Researcher: The starting design is an antibody Fv: VH: QVQLVQSGAEVKKPGASVKVSCKASGYSLTYSRMSWVRQAPGQGLEWMGVIYSSGSANYAQKLQGRVTMTTDTSTSTAYMELRSLRSDDTAVYYCARQLFLGMNVWGQGTTVTVSS VL: DIQMTQSPSSLSASVGDRVTITCRASEDILYDLSWYQQKPGKAPKLLIYAADNLQTGVPSRFSGSGSGTDFTLTISSLQPEDFATYYCQQGWSGITFGQGTKLEIK

Its target is an HTH hxlR-type domain-containing protein from Bacteroidota: MRHTYHDIECCAAKVALDQISGKWKPIIIFHLSAGPRRFSELWREIPRVSKKVMLEQLRQLEAATLVERTVHNGFPPEVTYHLSGKGQQLAPILQQLEQWALTHIEGVVQIS

Here is the predicted structure of the unmutated complex.
Amino acid sequence: MRHTYHDIECCAAKVALDQISGKWKPIIIFHLSAGPRRFSELWREIPRVSKKVMLEQLRQLEAATLVERTVHNGFPPEVTYHLSGKGQQLAPILQQLEQWALTHIEGVVQIS
Amino acid sequence: QVQLVQSGAEVKKPGASVKVSCKASGYSLTYSRMSWVRQAPGQGLEWMGVIYSSGSANYAQKLQGRVTMTTDTSTSTAYMELRSLRSDDTAVYYCARQLFLGMNVWGQGTTVTVSS
Amino acid sequence: DIQMTQSPSSLSASVGDRVTITCRASEDILYDLSWYQQKPGKAPKLLIYAADNLQTGVPSRFSGSGSGTDFTLTISSLQPEDFATYYCQQGWSGITFGQGTKLEIK
């Protein structure tokens, strides 16, 4: 039997943070809080993320039901990403967290 | 303590350009975005665009091609340049710190008058 | 573009009155609606974001409600400093403002 350092305490706040943690997910959510984006538009707004990494992040956000894809009929078909209703309700919470960080934390960890 | 201070009033002729500056104090532009909003005399508010901390920008469709927004993080200053000015560009121009949803800190405004 | 229509365009009221201002979006914007106050010659001030979240430092007499297409700003008991123009703003697809509601002393 392998005994880890100790079992991680789990709480609803940690579960929520795990779904949006990492270098890119909060940044993607921020940009989508300002409306739907085509992939190329989103990628242009977030320099230094690779296309492969951004697709992976978007898939993870879709799996968490925070982001949705819409395929628009036409030739060629247009795909846009947007916050789901659940993702939209998270945005004001993230605004409050951002305001707290801007007030209390010098050298905030990451911006793009 | 957090403050956005804009450059002074400008008078321009049609066809010219204007570049308005917006200096942030009490926080770093590295960690936030800046929106620009204008208000023609006696009129409502019109969003012009946003410059992200990364240097990328999104512009209102009606202004696409005429506006450029930039930042200089070493001087904590954002800039908005509007080209090919017309008389209907006469307005007060505001910079505002953009959070996820709201613009929670605004500059004092810069009056730009376009007249021949 | 999402159009934002405010009602009324202007309103006269007395100190102590309860005032309601409405904002209607031309399409569903979920909760992405902010309210701003602007006094003559001054920059706008954020009051409420995401329909019902009170911005830090804003008096509790201000409240917001609504979702989808219909939104309301309420001032429960008007104070002299509340006479101003009020704007709603959607952020669901681009950013657009309502035309404003001017609140004047009766």

How does it sit?

Modeller: All structures and binding effects here are computed, not measured. H: and L: mark the binder's heavy and light chains, each numbered sequentially; unprefixed residues are the target's. CDR-H3 sets H:Phe100 against helical residues Ile29, Phe30, Leu94, Gln95 and Glu98. CDR-H2 meets Arg44 and Glu45, while the light chain lies along Gln88 to Gln99.

Researcher: H:Arg33 touches Phe30 and salt-bridges Glu98, H:Tyr52 contacts Phe30, His31, Arg37 and Glu45, and H:Leu101 meets Ala91, Pro92 and Gln95. Is a candidate with H:R33Y, H:Y52D and H:L101P predicted to bind more strongly?

Modeller: No, more weakly, with no reliable pose. Losing a salt bridge and aromatic packing while constraining the backbone with proline could all contribute.

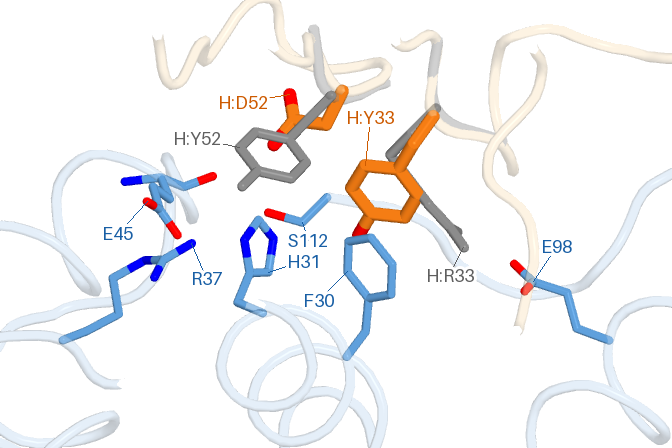
H:R33Y and H:Y52D overlaid on the earlier pose near Phe30, Arg37 and Glu98, with old side chains gray, new ones orange and target residues blue. In every panel, a dashed line is a polar contact in that particular model; some don't hold up in repeat predictions, and the text doesn't count them.

Researcher: Is H:R33L alone worth it, replacing that arginine beside Phe30 and Glu98?

Modeller: Probably not; binding is predicted to fall. The pose is uncertain, but leucine may lack the polar reach needed here.

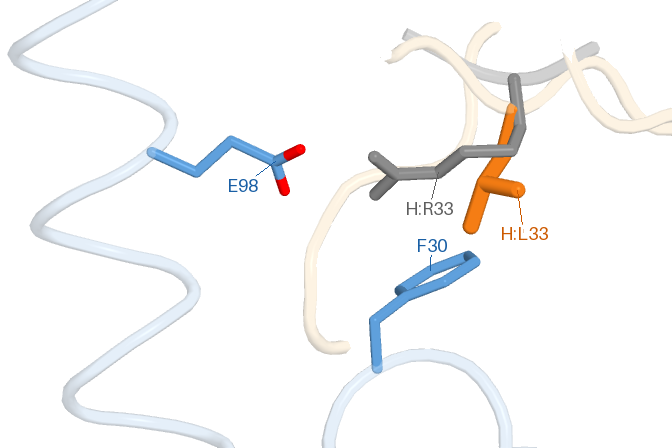
H:R33L overlaid on the earlier pose beside Phe30 and Glu98.

Researcher: H:Asn58 hydrogen-bonds to Arg44 and Glu45, L:Asp32 to Gln88, and L:Asn53 grazes Pro92 and Gln96. Tag H:N58R, L:D32N and L:N53Y together: better, worse or tie?

Modeller: Predicted better, so this becomes the template, the design subsequent swaps build on. L:Tyr53 rests on Pro92 and Gln96, L:Asn32 bonds to Ser33's backbone, and H:Arg58 to Ala34's. Together these may outweigh repulsion from Arg37 and the loss of H:Arg33's salt bridge.

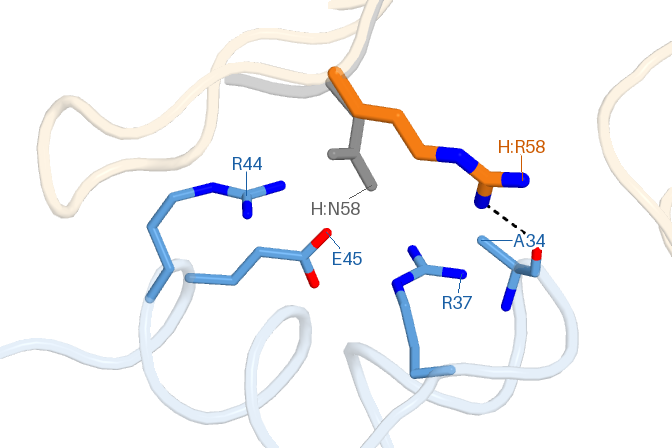
H:N58R with Ala34, Arg37, Arg44 and Glu45.

Researcher: H:Ser53 has no lasting target contact. Is H:S53G predicted to strengthen binding?

Modeller: Yes, and it joins the template. Glycine makes no steady contact either, but its flexibility may let the loop settle: H:Tyr52 regains Phe30, H:Ser56 bonds to Glu45's backbone, and H:Arg58 salt-bridges Glu41.

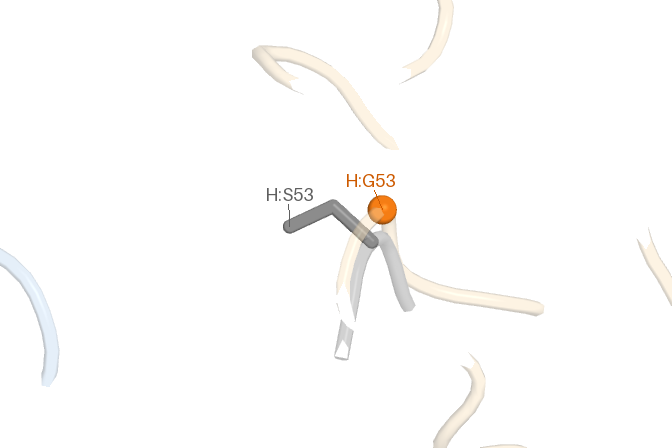
H:S53G, with no target residue close enough to draw.

Researcher: L:Leu30 leans on Gln88. Is L:L30Y worth making?

Modeller: Probably not; a large drop is predicted. Tyrosine still meets Gln88, but the Glu41 salt bridge, H:Tyr52's Phe30 contact and L:Tyr31's backbone bond to Gln88 disappear, suggesting it disturbs this template's fit.

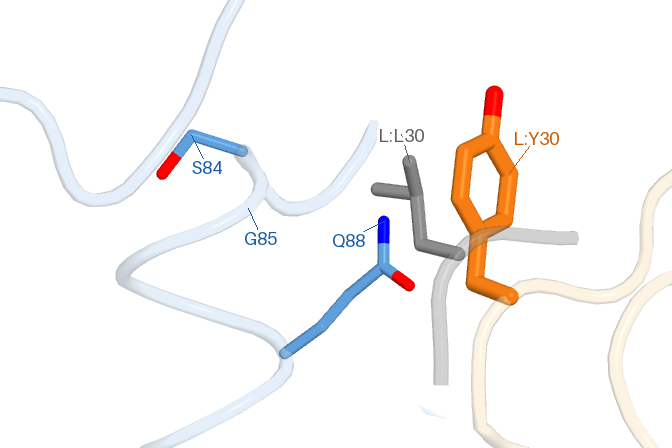
L:L30Y with Ser84, Gly85 and Gln88.

Researcher: H:Tyr52 sits against Phe30 and His31, and L:Gly94 brushes Ala34. Better, worse or tie for H:Y52R with L:G94Y?

Modeller: Far worse in the prediction, without a dependable pose. Arginine might repel Arg37, or tyrosine crowd CDR-L3.

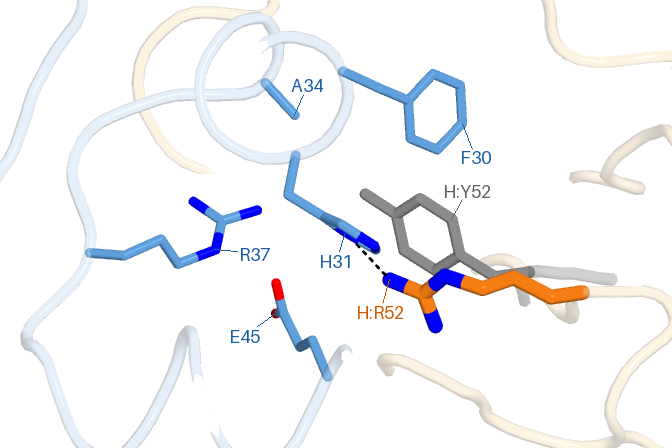
H:Y52R with Phe30, His31 and Arg37.

Researcher: H:Tyr31 touches Val108, H:Leu99 meets Gln95, Glu98 and Gln99, and H:Phe100 nestles against Ile29, Phe30 and Leu94. Should H:Y31F, H:L99I and H:F100Q tighten binding?

Modeller: No, predicted binding is much weaker, and the placement is unclear. Polar glutamine in a hydrophobic pocket is a plausible cause, though not isolated here.

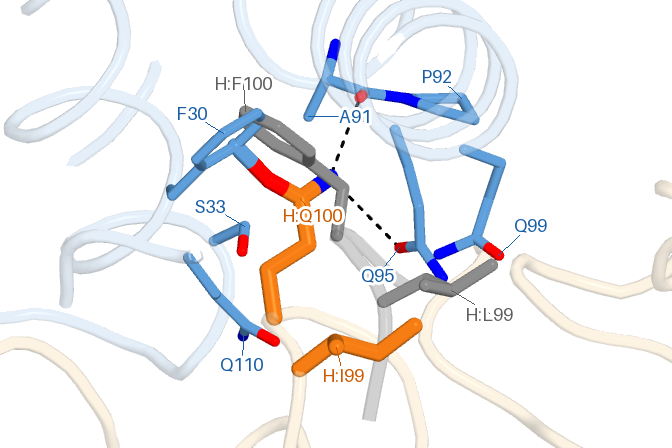
H:F100Q and H:L99I with Phe30, Ala91, Gln95 and Gln99.

Researcher: Are H:Y52L, H:S56D and L:S93R worthwhile? H:Tyr52 covers Phe30 and His31, H:Ser56 bonds to Glu45's backbone, and L:Ser93 skims Gly35 and Pro36.

Modeller: Probably not; binding is expected to fall sharply. No convincing pose emerges. Aspartate near Glu45 may be repelled, and leucine may not replace the ring's packing.

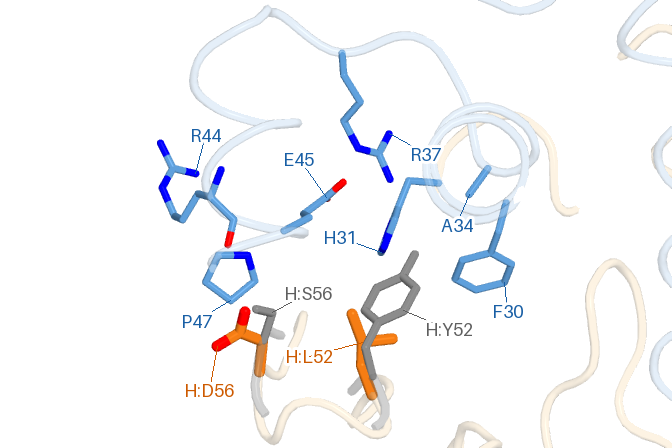
H:Y52L and H:S56D with Phe30, His31, Arg44 and Glu45.

Researcher: How would you tag H:S56I, H:G102R and L:S93L? Those serines have the same contacts, and H:Gly102's backbone bonds to Gln95.

Modeller: Much worse, as modelled. Contacts cannot be assigned with confidence, but three larger side chains may simply lack room.

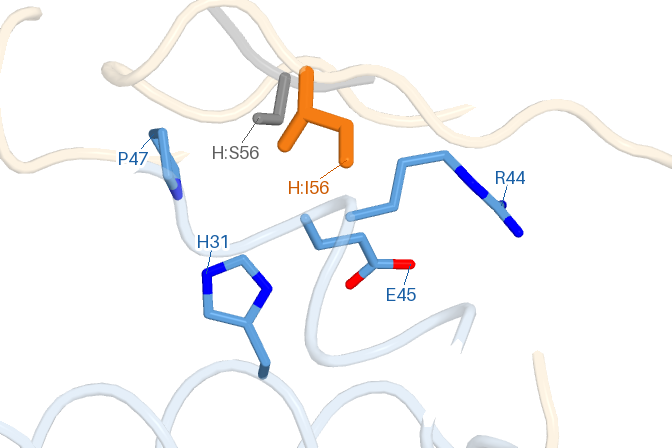
H:S56I overlaid on the earlier pose near His31, Arg44, Glu45 and Pro47.

Researcher: H:Phe100 occupies the pocket by Ile29, Phe30 and Leu94. Is H:F100Y alone predicted to bind more strongly?

Modeller: No, far more weakly. Tyrosine keeps the pocket contacts and adds Ala91, while H:Tyr52 loses Phe30. Burying a hydroxyl among hydrophobic groups probably costs more than the extra packing returns.

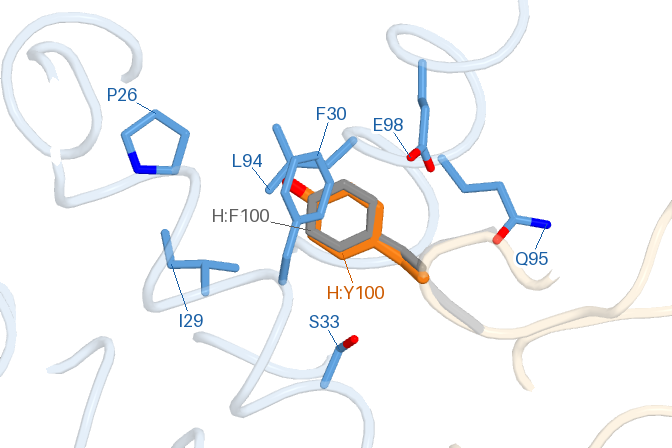
H:F100Y with Ile29, Phe30, Leu94 and Gln95.

Researcher: H:Met34 makes no stable target contact. Is H:M34L worth it?

Modeller: Not for binding; little change is expected, so methionine stays. Leucine is also hydrophobic and also stays off the target, which may explain the tie.

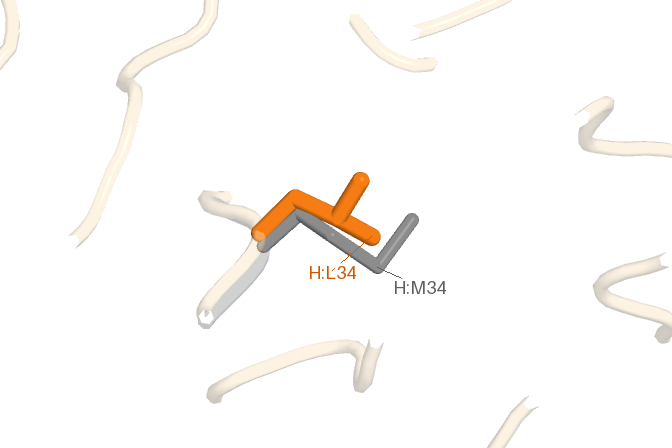
H:M34L, with no target residue within drawing range.

Researcher: H:Leu101 lies on Ala91 and Pro92, while L:Tyr31 touches Gln89 and bonds through its backbone to Gln88. Better, worse or tie for H:L101F with L:Y31G?

Modeller: Predicted far better; both enter the template. H:Phe101 keeps leucine's contacts, and L:Gly31 lets go of the target. Across the interface, H:Tyr31 moves from Val108 to Lys23 and Trp24. Adding one ring and removing another may let the antibody reseat, though neither swap can take sole credit.

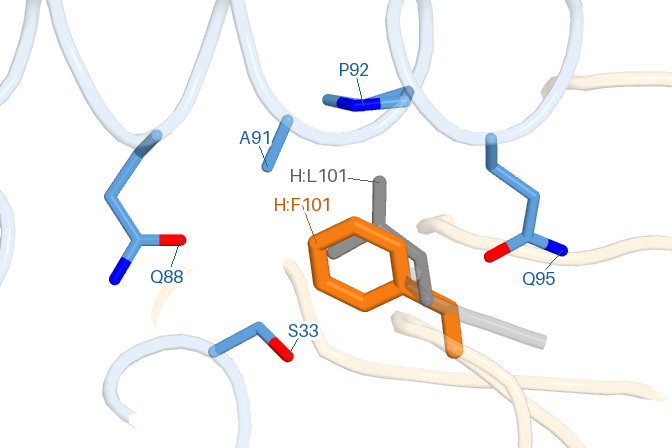
H:L101F with Ser33, Ala91, Pro92 and Gln95.

Researcher: H:Phe101 covers Ala91 and Pro92, L:Leu30 now only grazes Gln88, and L:Asp52 has no steady partner. Should H:F101L, L:L30Y and L:D52S improve binding?

Modeller: No, it is predicted to weaken greatly. H:Leu101 holds the same contacts and L:Tyr30 presses on Gln88, but H:Tyr31 returns to Val108. That hints that H:Phe101 helps sustain the reseated pose.

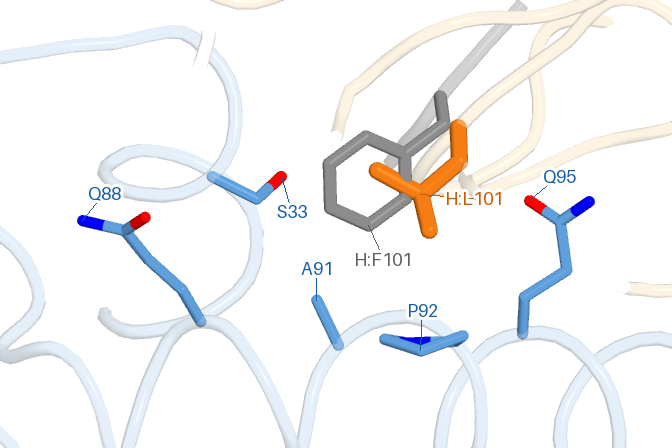
H:F101L with Ser33, Ala91, Pro92 and Gln95.

Researcher: Is a candidate with H:N104G, L:L30Y and L:S93N worthwhile? H:Asn104 just reaches Gln99, L:Leu30 brushes Gln88, and L:Ser93 now lacks a lasting contact.

Modeller: Probably, yes. A gain is predicted, and all three carry forward. None of the new residues grips the target, though H:Phe101 gains Ser33, so the contacts explain little. L:Tyr30 appears tolerable in this setting, despite its earlier predicted cost.

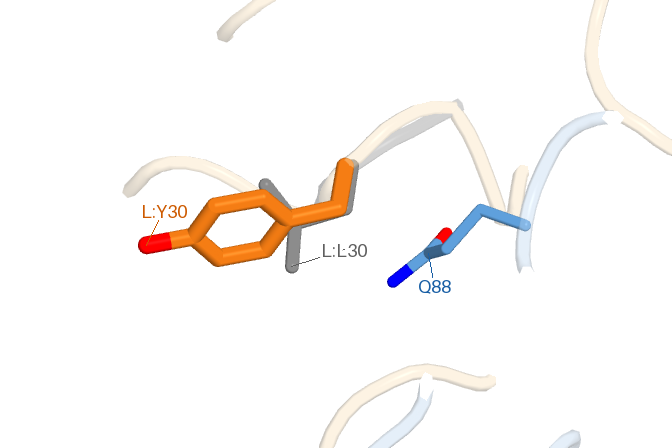
L:L30Y beside Gln88.

Researcher: H:Tyr31 hydrogen-bonds to Lys23 and lies against Trp24, Ile27, Ile46 and Pro47. Your tag for H:Y31L?

Modeller: Far worse, by prediction. Leucine loses hold of that patch, and H:Ser56 leaves Arg44 and Glu45. The shorter, branched side chain probably cannot span the surface a ring covers.

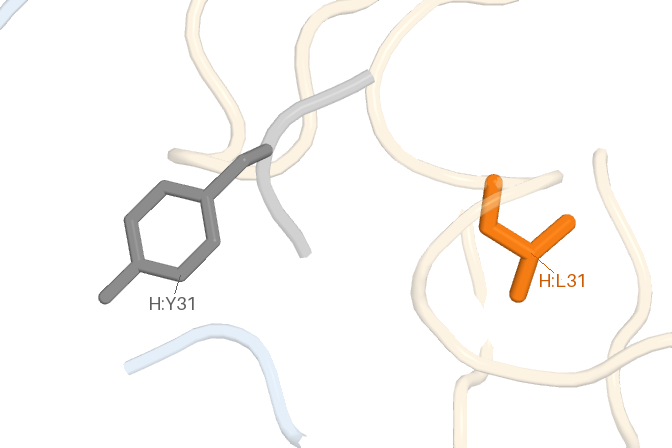
H:Y31L, with the old binder overlaid on the new pose and no target residue near enough to draw.

Researcher: At that same patch, is H:Y31W predicted to bind more strongly?

Modeller: No, it appears comparable, so tyrosine stays. Tryptophan contacts Lys23, Trp24, Ile27, Pro47 and Arg48 without the hydrogen bond, suggesting that aromatic surface is the main requirement.

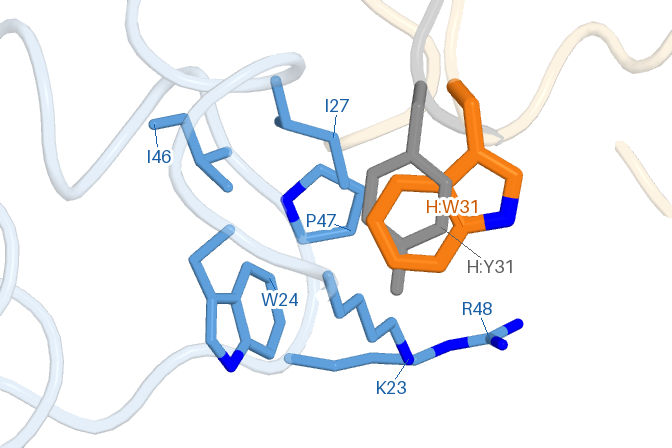
H:Y31W with Lys23, Trp24, Ile27, Pro47 and Arg48.

Researcher: H:Arg97 salt-bridges Glu98, H:Phe100 fills the Ile29 pocket, and L:Tyr53 covers Pro92 and Gln96. Are H:R97K, H:F100I and L:Y53M worth making?

Modeller: Probably not; a steep loss is predicted. Lysine and methionine preserve their positions' contacts, but isoleucine no longer packs against Ile29 or Ser33. An underfilled pocket is plausible, although the other swaps may contribute.

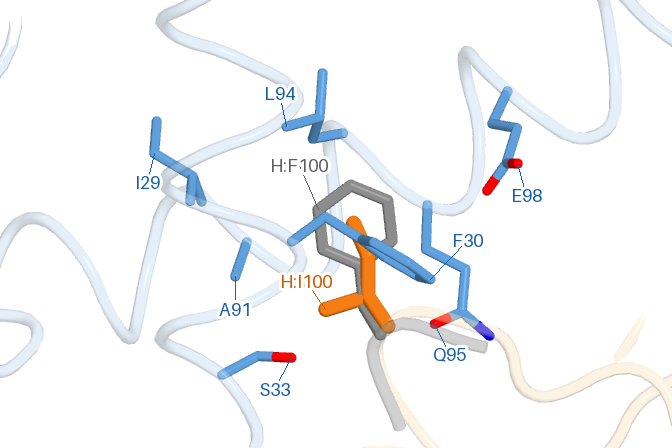
H:F100I with Ile29, Phe30, Ser33 and Leu94.

Researcher: With H:Tyr31 on the Trp24 patch and H:Phe100 in its pocket, is H:Y31L plus H:F100Y better, worse or a tie?

Modeller: Predicted far worse. H:Leu31 disengages, while H:Tyr100 keeps the pocket contacts, presumably burying its hydroxyl. Each was unfavorable alone, and neither rescues the other.

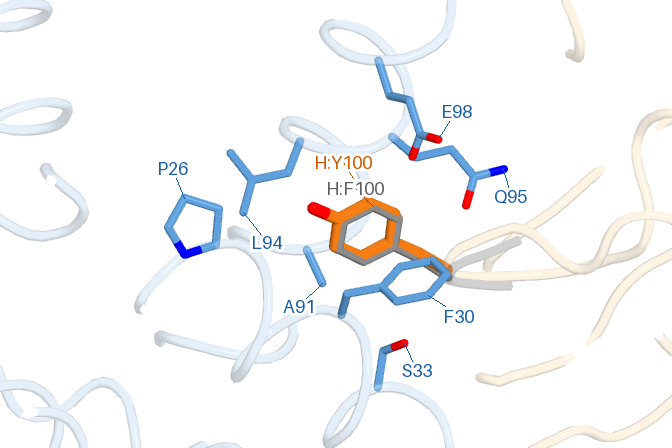
H:F100Y with Pro26, Phe30, Ala91 and Leu94.

Researcher: Which design comes out best overall?

Modeller: The template carrying H:S53G, H:N58R, H:L101F, H:N104G, L:L30Y, L:Y31G, L:D32N, L:N53Y and L:S93N. It has a confidently modelled interface and is predicted to bind far better than the start: VH: QVQLVQSGAEVKKPGASVKVSCKASGYSLTYSRMSWVRQAPGQGLEWMGVIYGSGSARYAQKLQGRVTMTTDTSTSTAYMELRSLRSDDTAVYYCARQLFFGMGVWGQGTTVTVSS VL: DIQMTQSPSSLSASVGDRVTITCRASEDIYGNLSWYQQKPGKAPKLLIYAADYLQTGVPSRFSGSGSGTDFTLTISSLQPEDFATYYCQQGWNGITFGQGTKLEIK

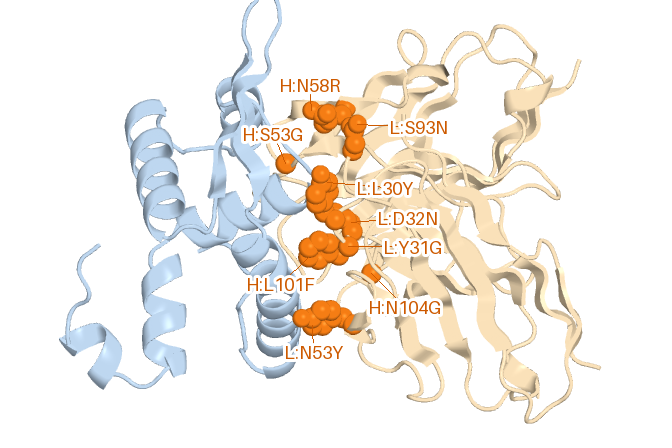
The final complex, with the target pale blue, the binder pale orange and side chains that differ from the start as orange spheres.

Researcher: What does this target want from a binder?

Modeller: The predictions favor aromatic rings on its hydrophobic patches. The clearest cases are H:Phe100 against Ile29, Phe30 and Leu94, and tyrosine or tryptophan at H:31 beside Trp24. H:Phe101 and L:Tyr53 around Pro92 are favored too, though only as parts of combined swaps.

Around these, the modelled interface uses CDR-H3 backbone bonds to Ser33 and Gln95, H:Tyr52 against His31 and Arg37, H:Arg33 at Phe30, and salt bridges from H:Arg58 to Glu41 and H:Arg97 to Glu98. Glycine at H:53, and perhaps L:31, seems to help other residues settle.

The predictions argue against a hydroxyl on H:Phe100's ring and against leucine at H:31 or H:33. Less certainly, they discourage removing the rings at H:52 and H:100 or enlarging H:Ser56 and H:Gly102.